The target was a DUF4387 domain-containing protein from Jannaschia.

Target sequence: MSELGQIVERIRSKNAGPFWITIDIFCNADGYERVVVIPTEVFAERLRASGLKRFDLPELNVVKISLPRPQIQGSARDRDMHGAALANVLTGMPVL

Starting minibinder sequence: GSEKLSEKELEELRKILLLIAERMVEDAKKKGEDVKDDIKEEILDLWDEILFGEGGKEFAKEKIKEALKKAKEVKGSENLYNTFIKIIQ

The predicted pose of the binder on its target:
Amino acid sequence: MSELGQIVERIRSKNAGPFWITIDIFCNADGYERVVVIPTEVFAERLRASGLKRFDLPELNVVKISLPRPQIQGSARDRDMHGAALANVLTGMPVL
Amino acid sequence: GSEKLSEKELEELRKILLLIAERMVEDAKKKGEDVKDDIKEEILDLWDEILFGEGGKEFAKEKIKEALKKAKEVKGSENLYNTFIKIIQ
Repeated sequence: MSELGQIVERIRSKNAGPFWITIDIFCNADGYERVVVIPTEVFAERLRASGLKRFDLPELNVVKISLPRPQIQGSARDRDMHGAALANVLTGMPVL
Repeated sequence: GSEKLSEKELEELRKILLLIAERMVEDAKKKGEDVKDDIKEEILDLWDEILFGEGGKEFAKEKIKEALKKAKEVKGSENLYNTFIKIIQ
């Protein structure tokens, strides 16, 4: 079992407009074939997020995951995820 | 007002942007240049601005035109621009 960061070339995350965060998973061809078959729900569970939009970009060997920016509800249970930290969360994700 | 792109228009823009990106990467390989990640990031940033930004069709046209200028060494870049204009009419 490997971690996602060991399979891919690079993962980046950033704000995408005012309401979204996007994560780009940059692969070589072999890595892309391994990543593209991961169900979206696996990414959603790892990120503890809902409402994900997923774009498989085979021409670039990139899988793009976009999620709504967390809303602040003033409760400790509504933990905000920092945009830059989301790439690190995926980097450690187990992959079969 | 700016008008948002429809889901169909966004999908066609995706195809055009990816064709531009692939051609730019191909040309860089032919020259032995190692700039592929910068090109990918620029296209992905443009994608995000079009999909999740507050702009509309005129904003998308402007950003595609900017991408095509950067891809000026890509054969058929003028044809890609013309294809884009037809899609968003």

All structures and outcomes here were computed rather than measured, so every statement about binding is a prediction drawn from a modeled interface.

## Step 1: position 25

The mutation p.Val25Ile ranked higher than the starting design and became the parent. Neither valine nor the slightly larger isoleucine made lasting contact with the target from this site in binder helix 1. Elsewhere, binder Arg14 gained a salt bridge to target Glu59. Any benefit was probably indirect, perhaps through a small shift in how the helix sat.

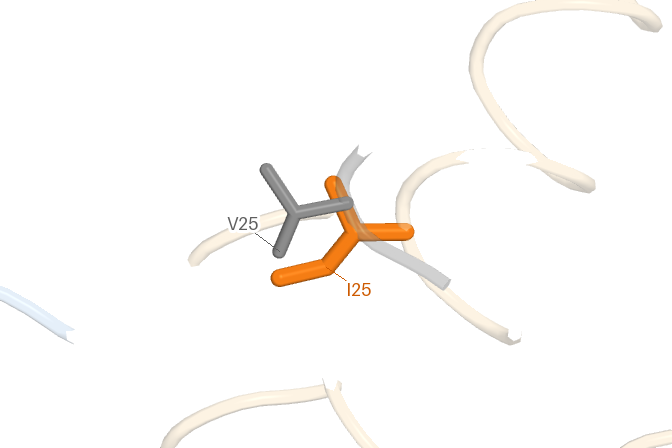
The site of p.Val25Ile, with the old side chain in gray and the new one in orange; target residues, blue in these close-ups, are too distant to appear. Each close-up shows one of several predicted models, with close polar atoms joined by dashes; the text goes by what most predictions agree on, which may be fewer bonds.

## Step 2: positions 44, 45 and 51

Combining p.Leu44Trp, p.Asp45Gln and p.Leu51Tyr in helix 2 was expected to hurt badly, and no reliable bound arrangement emerged. In the parent, binder Leu44 nestled among target Asp24, Phe26, Leu60, Val62 and Lys64. Binder Asp45 paired with target Arg12 and Lys14, and binder Leu51 lay against target Phe55. Crowding by tryptophan and the loss of a negative charge were plausible causes, but the mutations could not be judged separately.

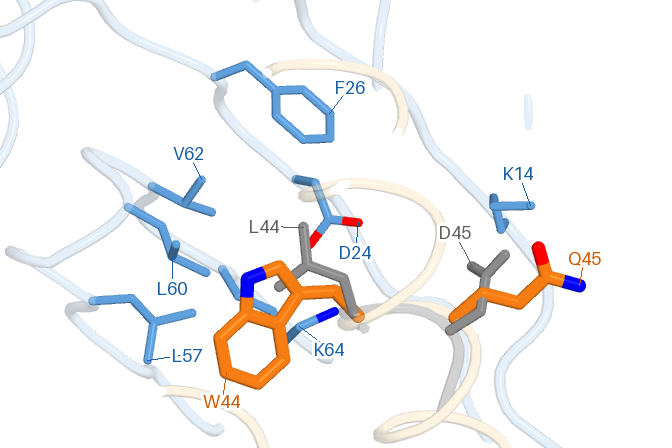
The mutations p.Leu44Trp and p.Asp45Gln with target Lys14, Asp24, Phe26, Leu57, Leu60, Val62 and Lys64.

## Step 3: positions 40, 41 and 48

A variant carrying p.Lys40Phe, p.Glu41Tyr and p.Asp48His ranked far lower and could not be placed on the target with confidence. Binder Lys40 had rested on target Phe26 and Leu60, hydrogen-bonding to the latter's backbone. Binder Glu41 had formed salt bridges with target Arg10 and Arg12, and binder Asp48 with target Lys14 and Lys64. Replacing these charged side chains with rings probably spoiled the match to the target's basic strands.

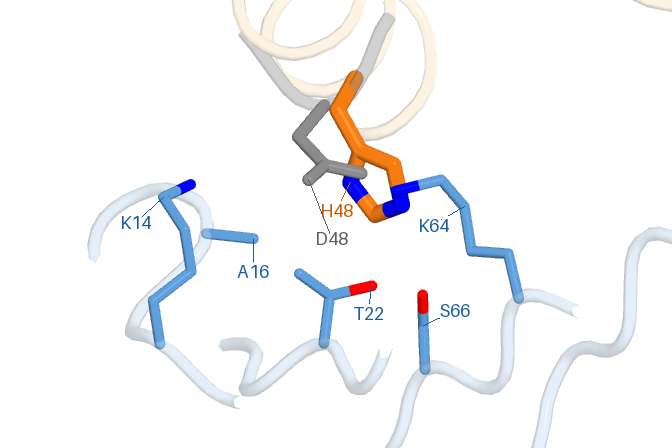
The mutation p.Asp48His, with the variant laid onto the parent's pose, beside target Lys14, Ala16, Thr22, Lys64 and Ser66.

## Step 4: position 52

On its own, p.Phe52Thr ranked lower than the parent. The phenylalanine, at the end of helix 2, had reached target Ala16, Trp20, Lys53 and Ser66, whereas threonine touched only Ala16. Binder Arg14 also lost its hold on target Leu57 and Glu59. A short, branched side chain seemed unable to cover the patch that the ring had spanned.

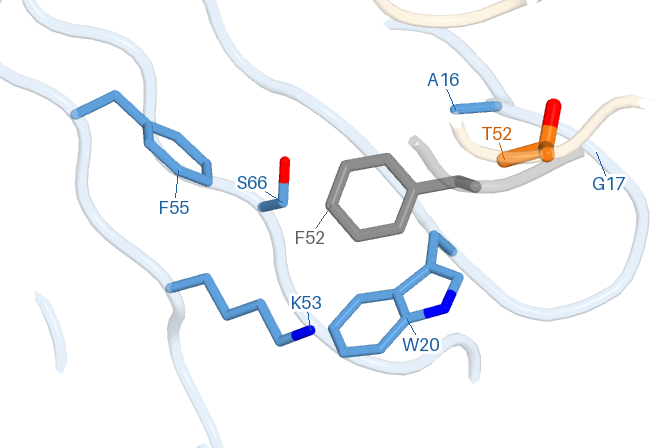
The mutation p.Phe52Thr with target Ala16, Gly17, Trp20, Lys53, Phe55 and Ser66.

## Step 5: position 41

With p.Glu41Ile, the ranking was essentially unchanged, and the parent was kept. Isoleucine gave up the salt bridges to target Arg10 and Arg12 but still lay against Arg12 and Phe26. Nonpolar contact may have made up for the lost charge pairing, which evidently was not essential here.

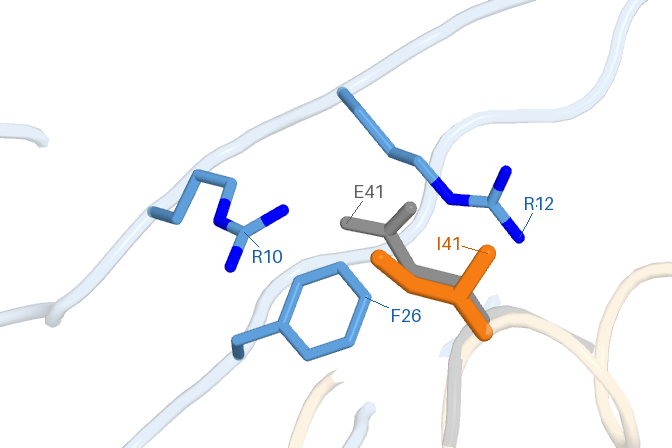
The mutation p.Glu41Ile with target Arg10, Arg12 and Phe26.

## Step 6: position 41 again

The mutation p.Glu41Leu was expected to hurt binding. Leucine touched target Arg10, Arg12 and Phe26 and, like isoleucine, could form no salt bridge. Lost charge alone therefore could not account for the drop, and the contacts did not explain why the two isomers differed.

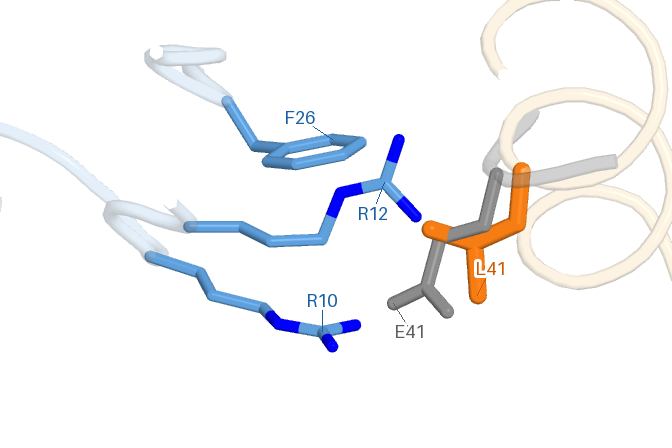
The mutation p.Glu41Leu with target Arg10, Arg12 and Phe26.

## Step 7: positions 48, 52 and 54

Together, p.Asp48Asn, p.Phe52Ile and p.Glu54Val ranked far below the parent, leaving no dependable model of the complex. Asparagine kept the size of binder Asp48 but lacked the charge that had paired with target Lys14 and Lys64. Isoleucine removed the ring beside target Trp20, and valine replaced a loop residue that had touched target Pro18. The first two changes looked the likelier causes, though neither was isolated.

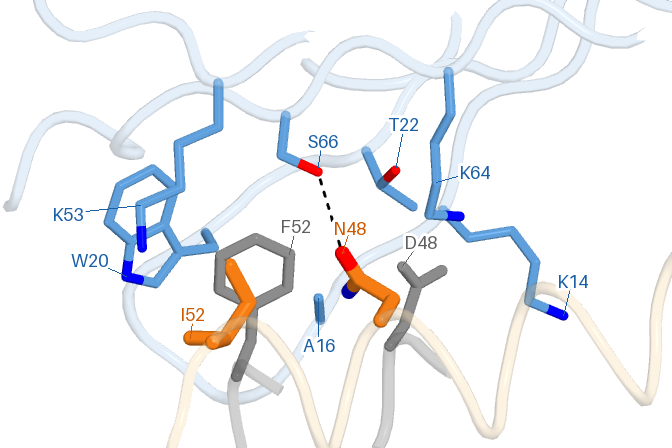
The mutations p.Phe52Ile and p.Asp48Asn with target Lys14, Ala16, Trp20, Thr22, Lys53, Lys64 and Ser66.

## Step 8: positions 14, 45 and 54

The set p.Arg14Val, p.Asp45Val and p.Glu54Gln ranked lower. Binder residue 14 exchanged its contact with target Leu57 and its salt bridge to Glu59 for contact with Phe55. Binder Val45 made no lasting contact where aspartate had paired with target Arg12 and Lys14, while binder Gln54 still touched target Pro18. The lost charge pairs offered a reasonable, unproven explanation.

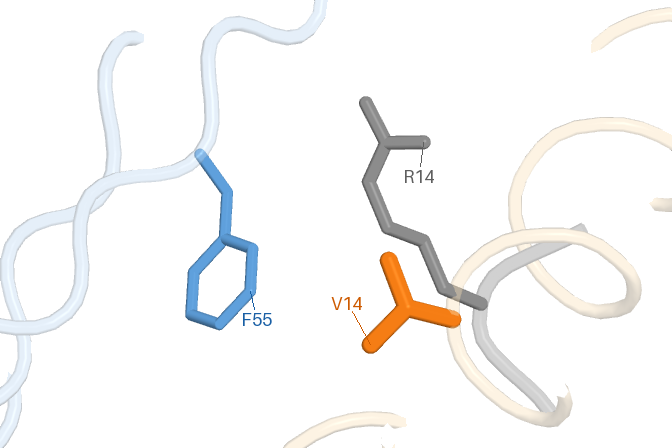
The mutation p.Arg14Val, with the old binder laid onto the new pose, beside target Phe55.

## Step 9: positions 51, 52 and 54

Introducing p.Leu51Glu, p.Phe52His and p.Glu54Leu was expected to help, and this variant became the parent. Binder Glu51 traded contact with target Phe55 for a salt bridge to Lys53. Binder His52 kept a flat ring against target Ala16, Trp20 and Ser66 and added a hydrogen bond to Ser66, while binder Leu54 stayed on target Pro18. The new polar pairings may have outweighed the loss of the salt bridge from binder Arg14 to target Glu59, but the gain belonged to the set as a whole.

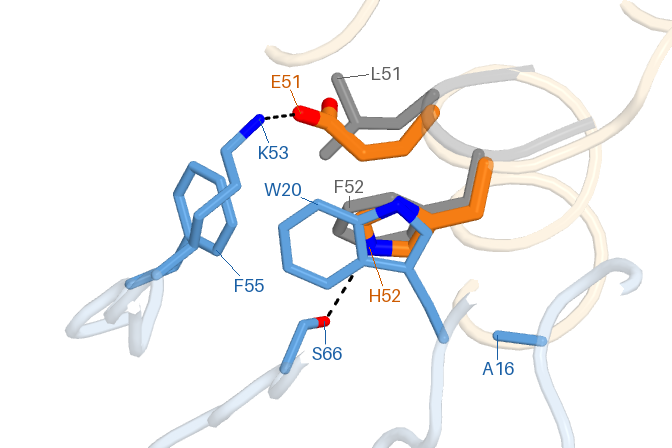
The mutations p.Phe52His and p.Leu51Glu with target Ala16, Trp20, Lys53, Phe55 and Ser66.

## Step 10: positions 22, 52 and 53

The ranking fell much lower with p.Glu22Phe, p.His52Ile and p.Gly53Phe. Binder Phe22 lost the contact that glutamate had made with target Glu59. Binder Ile52 still met target Ala16 and Trp20 but no longer reached Ser66. Binder Phe53 newly touched target Gly17, although replacing a flexible glycine may have strained the binder's loop. Any of these could have contributed.

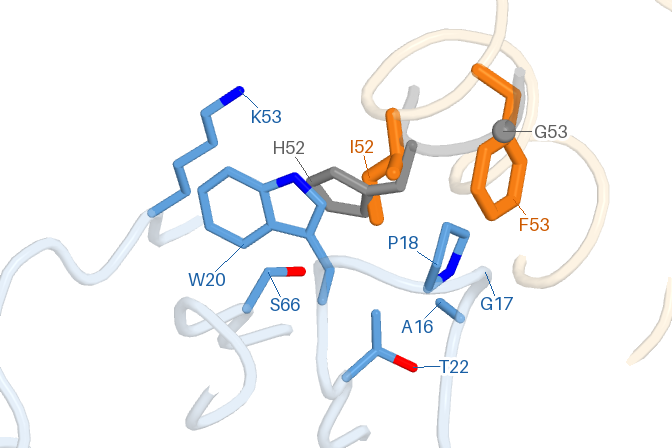
The mutations p.His52Ile and p.Gly53Phe with target Ala16, Gly17, Pro18, Trp20, Thr22, Lys53 and Ser66.

## Step 11: position 52

By itself, p.His52Leu ranked far lower than the parent. Leucine remained against target Trp20 and Ser66 but lost the contact with Ala16 and the hydrogen bond to Ser66. Together with the threonine and isoleucine variants, this suggested that the site preferred a flat ring, with histidine offering a polar partner for the serine as well.

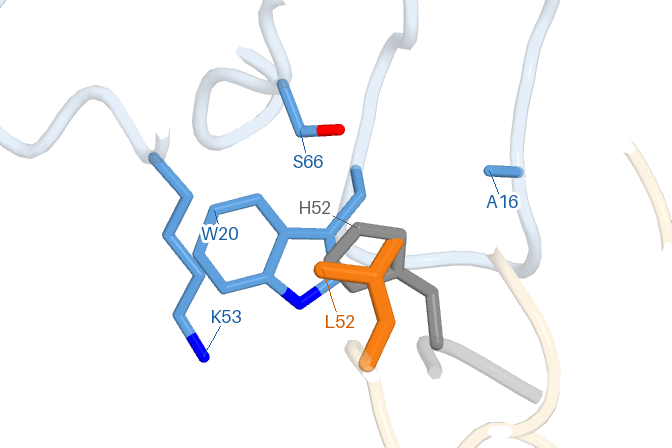
The mutation p.His52Leu with target Ala16, Trp20, Lys53 and Ser66.

## Step 12: position 21

The helix 1 mutation p.Ala21Glu was expected to hurt substantially. Alanine had only grazed target Leu60, while glutamate pressed against it, and binder Glu22 lost contact with target Glu59. A carboxylate beside a nonpolar leucine and near the acidic Glu59 was probably unfavorable, despite the added contact.

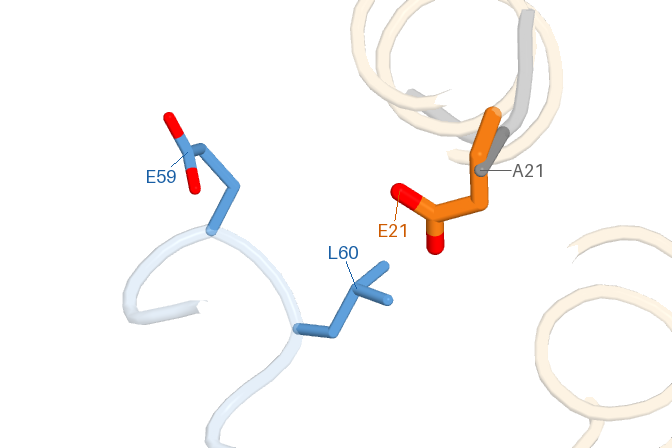
The mutation p.Ala21Glu with target Glu59 and Leu60.

## Step 13: positions 21, 41 and 45

A variant with p.Ala21Leu, p.Glu41Asp and p.Asp45Ser ranked about level with the parent and was not carried forward. Binder Leu21 settled against target Leu60, suggesting that glutamate's charge had mattered more than its size. Binder Asp41 formed salt bridges with target Arg10 and Arg12 but missed Phe26. Binder Ser45 hydrogen-bonded to target Arg12 in place of the salt bridges to Arg12 and Lys14. Gains and losses may have canceled.

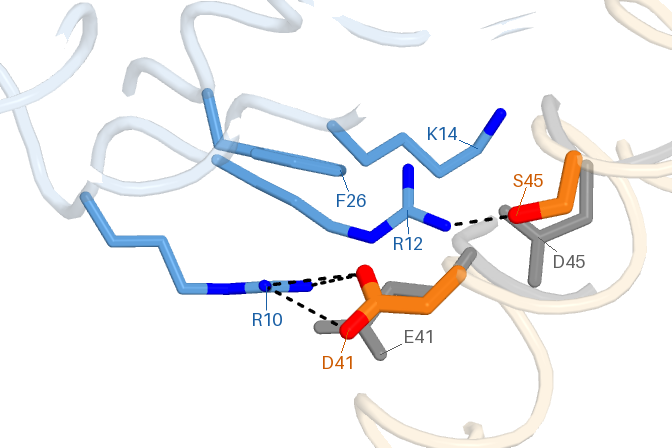
The mutations p.Glu41Asp and p.Asp45Ser with target Arg10, Arg12, Lys14 and Phe26.

## Step 14: positions 18, 41 and 45

The combination of p.Leu18Trp, p.Glu41Leu and p.Asp45Gln ranked much lower. Binder Trp18 kept contact with target Leu57 but exchanged Leu60 for Glu59. Binder Leu41 touched only target Phe26, and binder Gln45 offered just a hydrogen bond to target Lys14. Unlike in step 13, neither 41 nor 45 remained acidic, which may have left the target's arginines poorly matched. Leu41 had also ranked lower alone, though the tryptophan could have added to the drop.

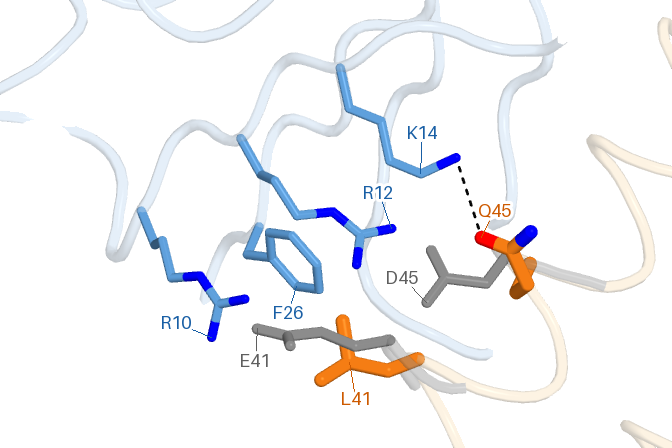
The mutations p.Glu41Leu and p.Asp45Gln with target Arg10, Arg12, Lys14 and Phe26.

## Step 15: positions 10, 37 and 71

With p.Leu10Lys, p.Asp37Glu and p.Ala71Met, the design ranked higher and replaced the parent. The longer binder Glu37 reached target Arg10 to form a salt bridge, while staying near the like-charged target Glu9. Binder Lys10 came close to target Lys53, also a like charge, and binder Met71 in helix 3 made no lasting contact with the target. Binder Glu51 additionally came to rest on target Phe55. The new salt bridge was the most direct explanation, but it was not tested alone.

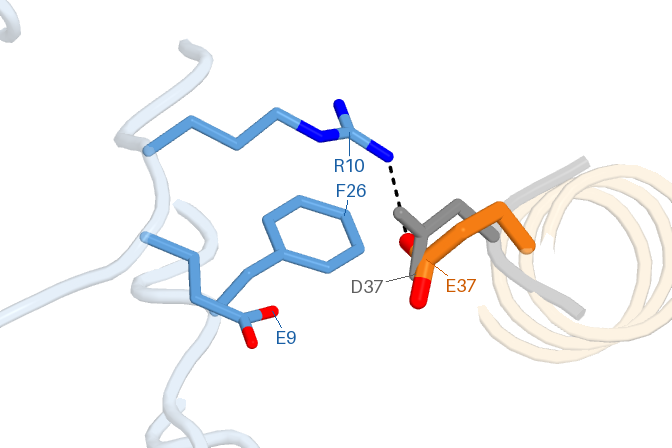
The mutation p.Asp37Glu with target Glu9, Arg10 and Phe26.

## Step 16: position 51

The single mutation p.Glu51Trp was expected to hurt considerably. Tryptophan kept the contact with target Phe55 but lost the salt bridge to Lys53, and binder Leu44 slipped away from target Leu60. Since leucine had been tolerated here in earlier parents, the ring's bulk may have mattered as well as the missing charge.

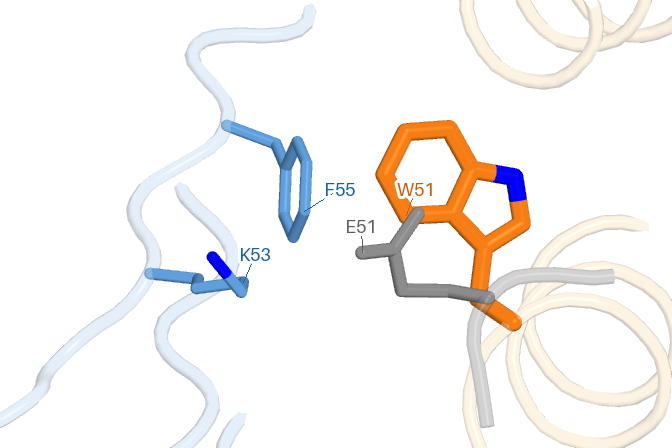
The mutation p.Glu51Trp with target Lys53 and Phe55.

## The resulting design

The design from step 15 was the best overall, ranking far higher than the start with a confidently predicted interface. It carried p.Leu10Lys, p.Val25Ile, p.Asp37Glu, p.Leu51Glu, p.Phe52His, p.Glu54Leu and p.Ala71Met.

Final sequence: GSEKLSEKEKEELRKILLLIAERMIEDAKKKGEDVKEDIKEEILDLWDEIEHGLGGKEFAKEKIKEALKKMKEVKGSENLYNTFIKIIQ

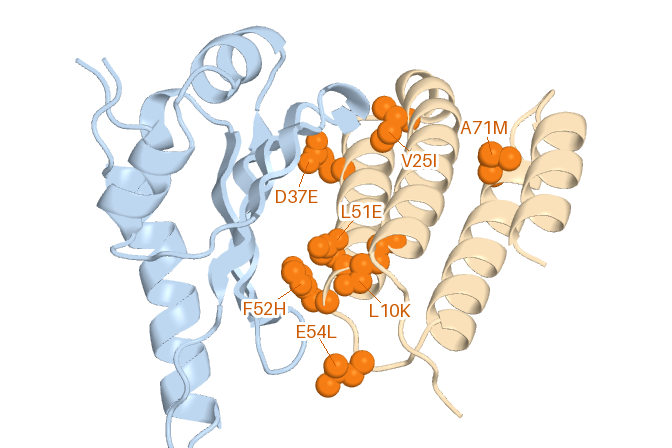
The whole final complex, with the target in pale blue, the binder in pale orange and the side chains that differ from the start as orange spheres.

The predictions favored a binder whose second helix laid acidic side chains along the target's basic strands. Binder Glu37 and Glu41 met target Arg10, Asp45 met Arg12 and Lys14, Asp48 met Lys14 and Lys64, and Glu51 met Lys53. Position 41 was negotiable, accepting isoleucine though not leucine. Both variants that replaced Asp48 ranked far lower, but each carried other mutations too.

Nonpolar contacts ran alongside these charges. Binder Leu44 and the chain of Lys40 covered target Phe26 and Leu60, Trp47 lay on target Phe55 and Leu57, and Leu18 also met Leu57. Their individual importance was not tested. At binder position 52, the models favored a flat ring against target Ala16 and Trp20, with histidine also able to hydrogen-bond to Ser66.

The clearest things to avoid, each predicted to hurt as a single mutation, were threonine or leucine at binder position 52, tryptophan at 51, glutamate at 21 and leucine at 41. Combined mutations also cautioned against bulky rings at 44 and against removing several acidic side chains from helix 2 at once.